Mutating a minibinder against GrdX

The target is the GrdX protein from Bacillota: MIITNNNKVHEKYKNDYKIYYKECSFREILLYVRDRVHEGYVLLTHPLSSSIKPNETPYKSVLISDYKKILDYKSLMIIENAIITYDKFKKDKDYTIELTDRIIEDFKIVDLSIIQNALS

The starting binder is: SELREALRELREALENFKNSSSEESKEELKKAFKRLAFAISGDEDEEYVDTAEDIIDQTIELFQENKKRLN

Predicted structure:
Amino acid sequence: MIITNNNKVHEKYKNDYKIYYKECSFREILLYVRDRVHEGYVLLTHPLSSSIKPNETPYKSVLISDYKKILDYKSLMIIENAIITYDKFKKDKDYTIELTDRIIEDFKIVDLSIIQNALS
Amino acid sequence: SELREALRELREALENFKNSSSEESKEELKKAFKRLAFAISGDEDEEYVDTAEDIIDQTIELFQENKKRLN
Repeated sequence: MIITNNNKVHEKYKNDYKIYYKECSFREILLYVRDRVHEGYVLLTHPLSSSIKPNETPYKSVLISDYKKILDYKSLMIIENAIITYDKFKKDKDYTIELTDRIIEDFKIVDLSIIQNALS
Repeated sequence: SELREALRELREALENFKNSSSEESKEELKKAFKRLAFAISGDEDEEYVDTAEDIIDQTIELFQENKKRLN
């Protein structure tokens, strides 16, 4: 099952995989994934993979299992630590990289490539 | 720009790792992720770079574990 706010991932895989697609923030993706892990789903990709700073890319895709366990402790540690790490490196808007339309597109493509790697 | 080049290198390294899970392609993927972390932070945020390196290791571990589950 793919959890994503990246339209490129949604369009690529909407006919092939179970997808949760929502136009939401990076942090909202992490929270949704956390709730699924608490329900027993297993992380198949790292929720922070390509970037851990909140203002570098707003786009995130996470692959989780189609099956449930009682609770996968490795997945729980990874997602809870990911949220803590994301919040730790959240910066005020004083200092950010310049996000041109082309750089935003490149981040979306990298996010897609990470999911493709996990599905191959 | 330096950031765009790091993103392009990472895309190529991800494709190479997908097609060949060799130790060489794994190390190239780690280097590409690290280059992206440097392009974002520079040398001014050592804690960020150290944290990113841990996450890169975890990301690659999950790629290898996930490939076993799907195949």

All structures and binding effects here are predicted by computation, and none is measured.

1. Quick check on binder mutation L7->M: gain, loss or wash against the starting design? Prediction: Loss. In helix 1, methionine keeps leucine's contacts with target D106 and F107 and also reaches V110, but binder L10 loses its hold on V110. The longer chain may displace its neighbour. The starting design remains the current lead.

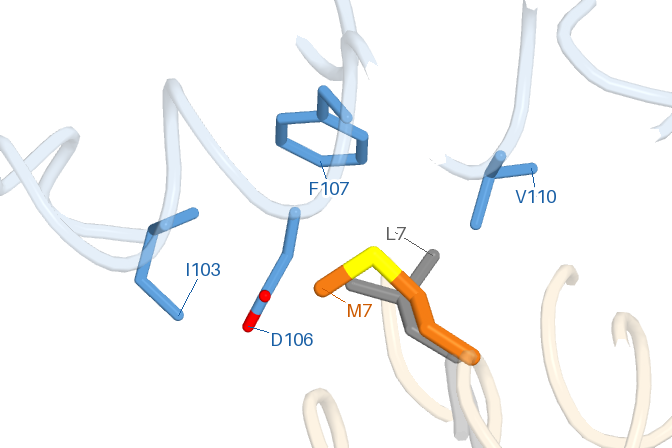
L7->M beside target D106, F107 and V110, with the old side chain gray, the new one orange and target residues blue. Each close-up shows one of several predicted models, with close polar atoms joined by dashes; the description keeps to bonds found in a majority of the models.

2. I need a binder at least as good as the current lead. Does F63->K/R69->K clear that bar? Prediction: No, it falls short. In helix 3, F63 rests against target I114, N117 and A118, whereas lysine hydrogen-bonds to N117 and leaves the nonpolar residues. Position 69 also loses its hydrogen bond to target Y67. Either mutation could be responsible.

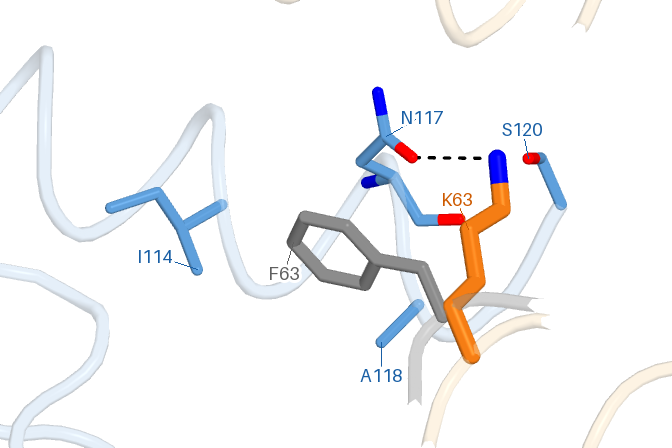
F63->K near target I114, N117 and A118.

3. Briefly, what effect should L62->M/K67->Q have? Prediction: Enhanced binding. In helix 3, L62 touches target T45 and H46, and flexible methionine extends that reach to L43, L44 and I78. K67 only grazes the target, and glutamine makes no lasting contact. The broader nonpolar packing plausibly outweighs a lost salt bridge from binder E61 to target K74, though neither mutation is tested alone. This mutant becomes the current lead.

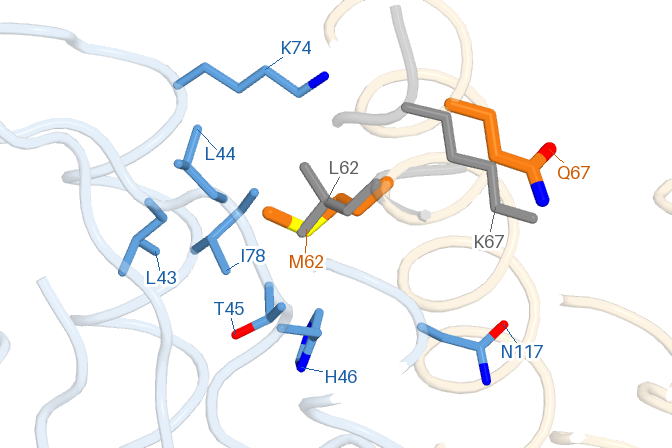
L62->M/K67->Q with target L43, L44, T45, H46, I78 and N117.

4. True or false: K31->R changes binding very little? Prediction: True. This helix 2 position keeps its positive charge, and neither side chain engages the target. The current lead stays.

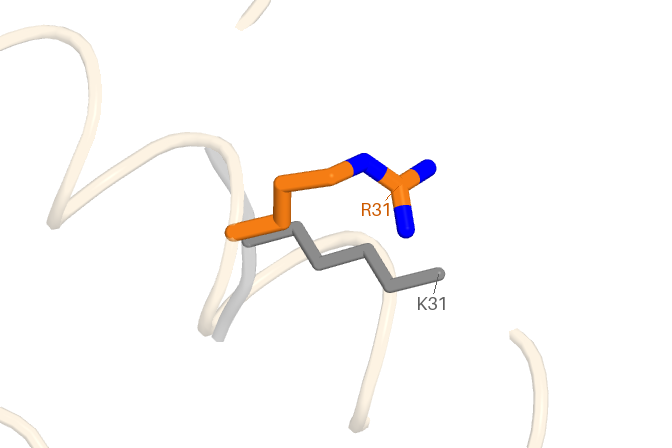
K31->R, with no target residue close enough to draw.

5. Is F63->L a gain, a loss or a wash? Prediction: Gain. In the current lead, F63 lies against target I114 and N117. Leucine lies against N117 and A118, and binder L70 picks up target L119. A smaller side chain that remains nonpolar may let the end of helix 3 settle more snugly. This mutant is the new current lead.

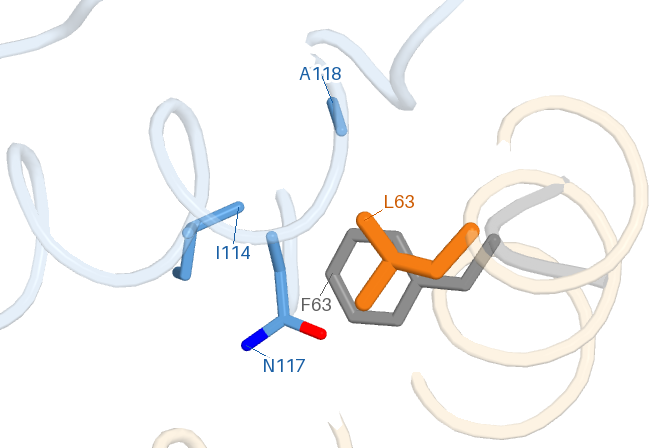
F63->L beside target I114, N117 and A118.

6. Does R69->L at least equal the current lead? Prediction: No, it falls short. Near the end of helix 3, arginine only brushes target L44, and leucine finds no steady partner. So small a contact change does not readily explain the loss.

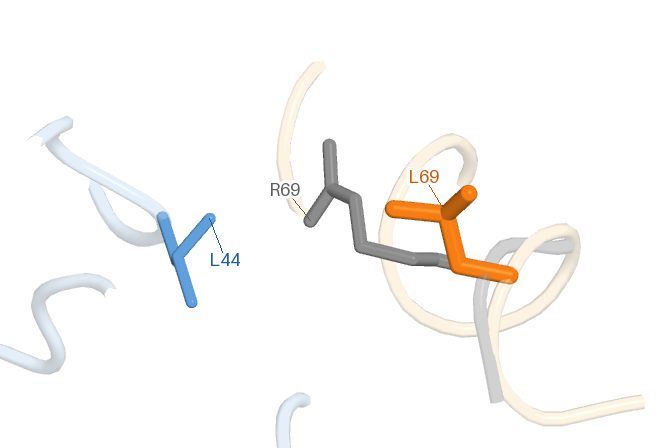
R69->L near target L44.

7. How should I40->W affect binding? Prediction: No appreciable effect. In helix 2, isoleucine meets target K53, E56 and F107. Tryptophan gives up K53, reaches Y95 and I97, and hydrogen-bonds to E56 and Y95. Binder T51 and I55 lose contact with target I52 and S49 respectively, which may offset the additions. The current lead keeps I40.

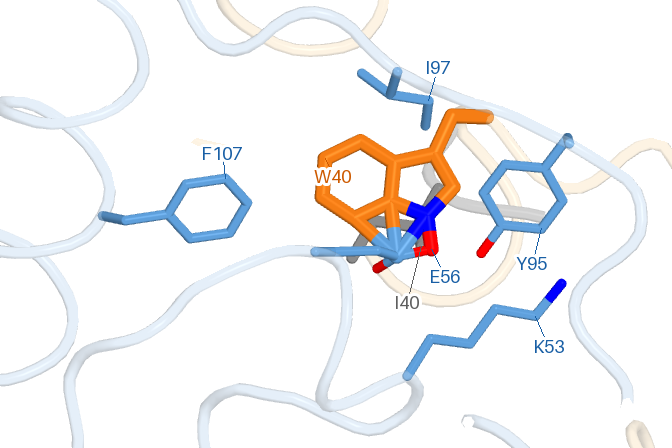
I40->W among target K53, E56, Y95, I97 and F107.

8. True or false: I40->A makes little difference to binding? Prediction: True. Alanine trades isoleucine's partners for target I97, while binder L36 gains contact with target F107. With both a large and a small replacement tolerated, position 40 seems to contribute little that is specific.

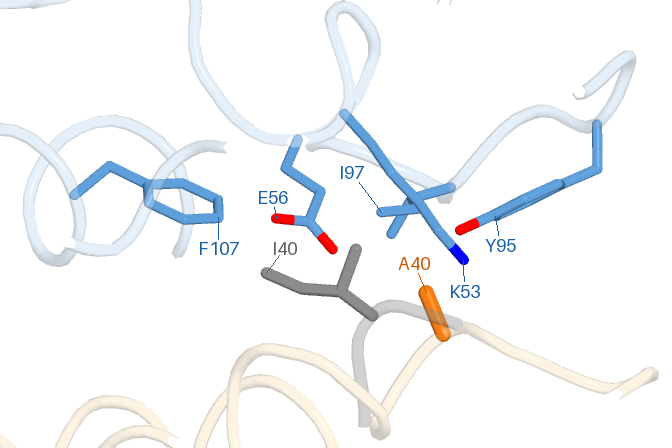
I40->A among target K53, E56, I97 and F107.

9. What about L3->T: gain, loss or wash? Prediction: Wash. At the start of helix 1, leucine leans on target I103 and F107, while the smaller, polar threonine just skims I103. This packing appears dispensable, and the current lead is unchanged.

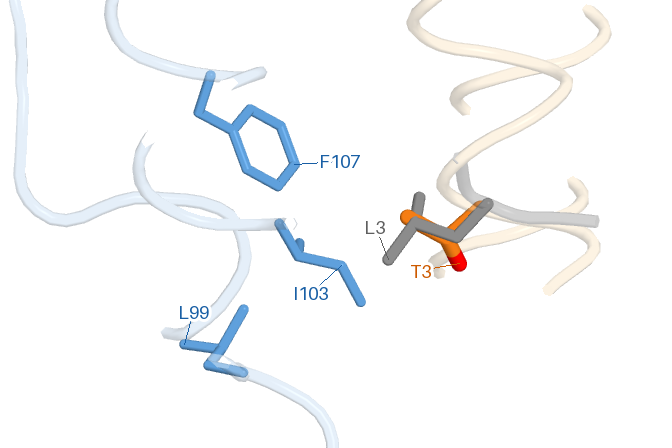
L3->T near target I103 and F107.

10. Is I55->V at least as good as the current lead? Prediction: Yes, it matches it, without replacing it. In helix 3, valine keeps isoleucine's contacts with target H46, L48, S49 and I52. Both side chains are branched and nonpolar, and the extra carbon seems unnecessary.

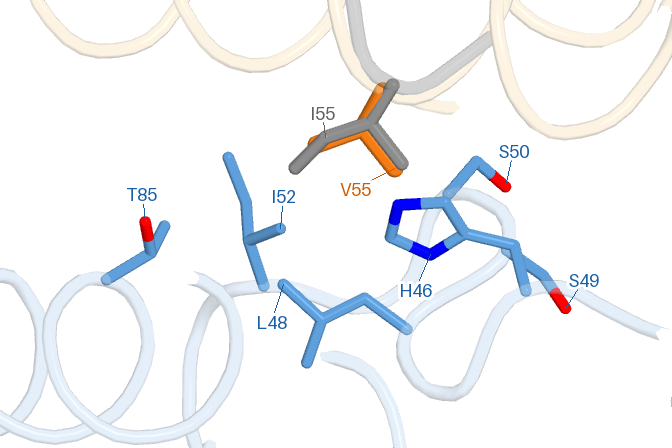
I55->V against target H46, L48, S49 and I52.

11. A short answer, please: what should T59->H do? Prediction: Greatly diminish binding. Threonine in helix 3 sits against target S49. Histidine adds T45 and H46, with a hydrogen bond to the H46 backbone, but binder F33 shifts from target S50 and I114 to S49, and binder I55 loses S49. The ring is probably too bulky here and disturbs the surrounding packing.

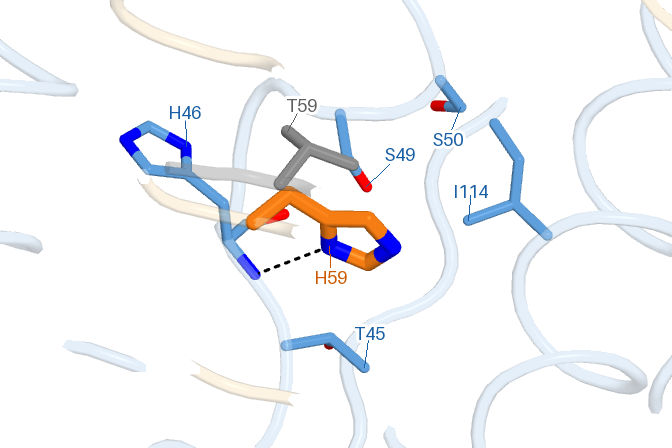
T59->H beside target T45, H46, S49 and S50.

12. True or false: L7->M/L70->F leaves binding much as it is? Prediction: False; binding deteriorates. As in mutant 1, M7 reaches target V110 while binder L10 loses it. At the tip of helix 3, L70 nestles against target L119 and S120, whereas phenylalanine only grazes A118 and S120. L7->M is unfavorable alone in the starting design, so the share due to L70->F is unclear.

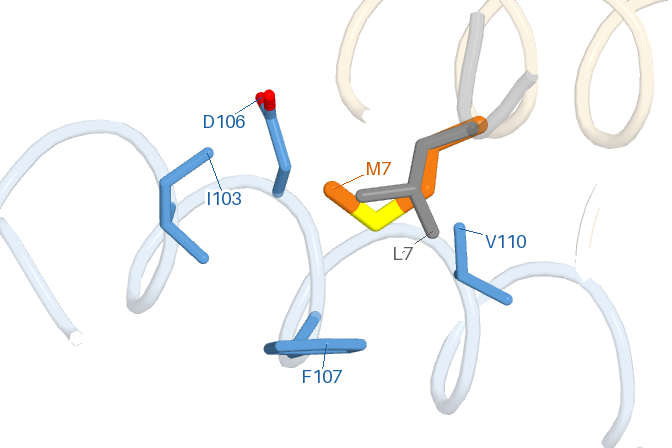
L7->M beside target D106, F107 and V110.

13. Quick check on L36->K/L70->F: gain, loss or wash? Prediction: Loss. In helix 2, L36 hardly reaches target S50, while lysine hydrogen-bonds to S50 and S51 and forms a salt bridge with E56. F70 has no stable target contact. The new bonds may not repay the cost of partly burying a charge, or the lost packing at position 70 may dominate.

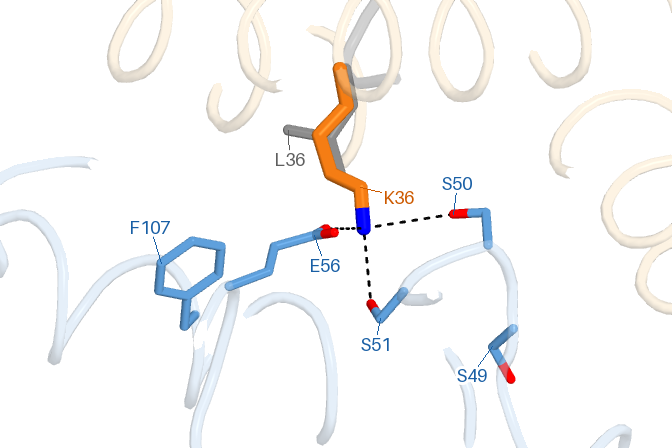
L36->K near target S50, S51 and E56.

14. Does L7->F/L14->H meet the standard of the current lead? Prediction: No, it falls far short. In helix 1, F7 adds target V110 to D106 and F107. H14 keeps leucine's contacts with target S113 and I114 and its backbone hydrogen bond to N117. Contacts shift elsewhere, with binder F33 moving from target S50 to I52. Extra bulk at 7 or polarity at 14 may unsettle the fit, but the two cannot be separated.

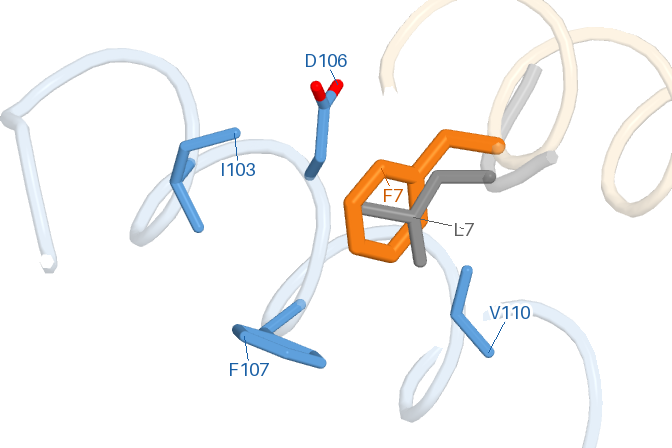
L7->F beside target D106, F107 and V110.

15. What effect is expected from F17->L? Prediction: Greatly diminished binding. Both side chains make only glancing contact with target N117, and neighbouring binder K18 loses its packing there. These contacts hardly explain so large a drop. The ring in helix 1 may instead support the binder's own fold.

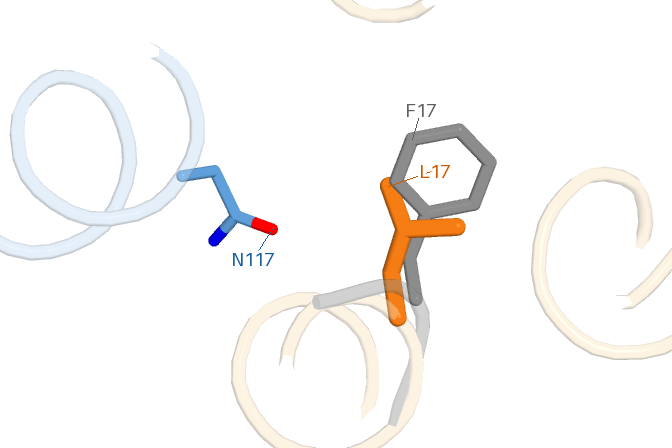
F17->L near target N117.

16. True or false: E23->P/I40->A has little effect on binding? Prediction: True. Position 23 stays clear of the target with either residue, and proline is often tolerated at the start of a helix, as here in helix 2. A40 retains only target E56, again suggesting an undemanding site. The current lead stays.

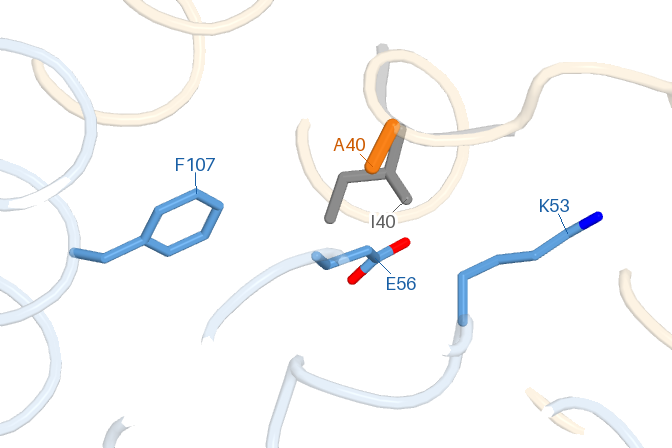
I40->A near target K53, E56 and F107.

17. Is K18->G/L70->F a gain, a loss or a wash? Prediction: Loss. K18 in helix 1 lies along target N117 and S120, which glycine scarcely reaches, and glycine also tends to loosen helices. F70 keeps target L119 but loses S120. Either mutation could contribute.

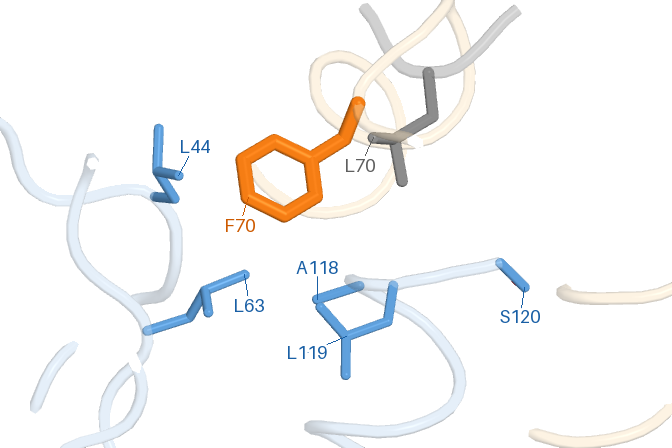
L70->F near target L44, A118, L119 and S120.

The best design overall is mutant 5, which carries L62->M/F63->L/K67->Q and is predicted to bind better than the starting design, with a confidently modelled interface.

Its sequence is: SELREALRELREALENFKNSSSEESKEELKKAFKRLAFAISGDEDEEYVDTAEDIIDQTIEMLQENQKRLN

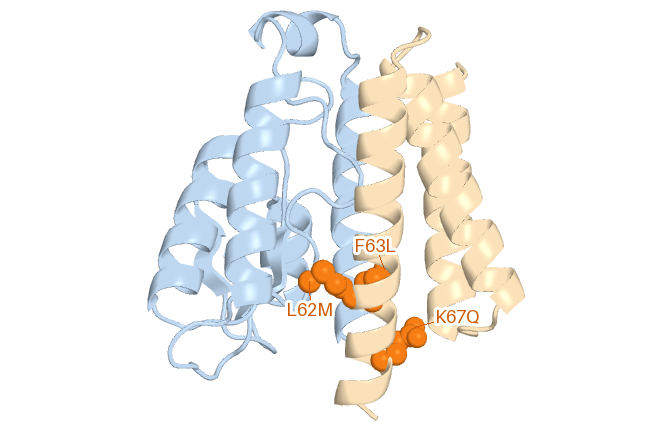
The final complex, with the target pale blue, the binder pale orange and side chains that differ from the start as orange spheres.

What does GrdX want from a binder? The predictions favor fitted, mostly nonpolar packing on two surfaces. Binder helix 1 lays L7, L10 and L14 along the target helix from D106 to I114, with a salt bridge from binder R4 to target D106. Binder helix 3 covers the target loop from L43 to K53 using Y48, isoleucine or valine at 55, a compact threonine at 59 and a flexible methionine at 62. Leucine is preferred to phenylalanine at binder position 63, beside target N117 and A118. Binder E47 and E65 pair with target K88 and K74, though no mutant replaces them.

The predictions also favor keeping binder F17 and R69 despite their faint target contacts, while positions 3, 23, 31 and 40 tolerate the replacements tried. They argue against methionine at 7 and especially histidine at 59. Phenylalanine at 7 or 70, histidine at 14, glycine at 18 and lysine at 36 or 63 are also suspect, although each appears only alongside another mutation. Added hydrogen bonds alone do not ensure better predicted binding, particularly when nearby packing is lost.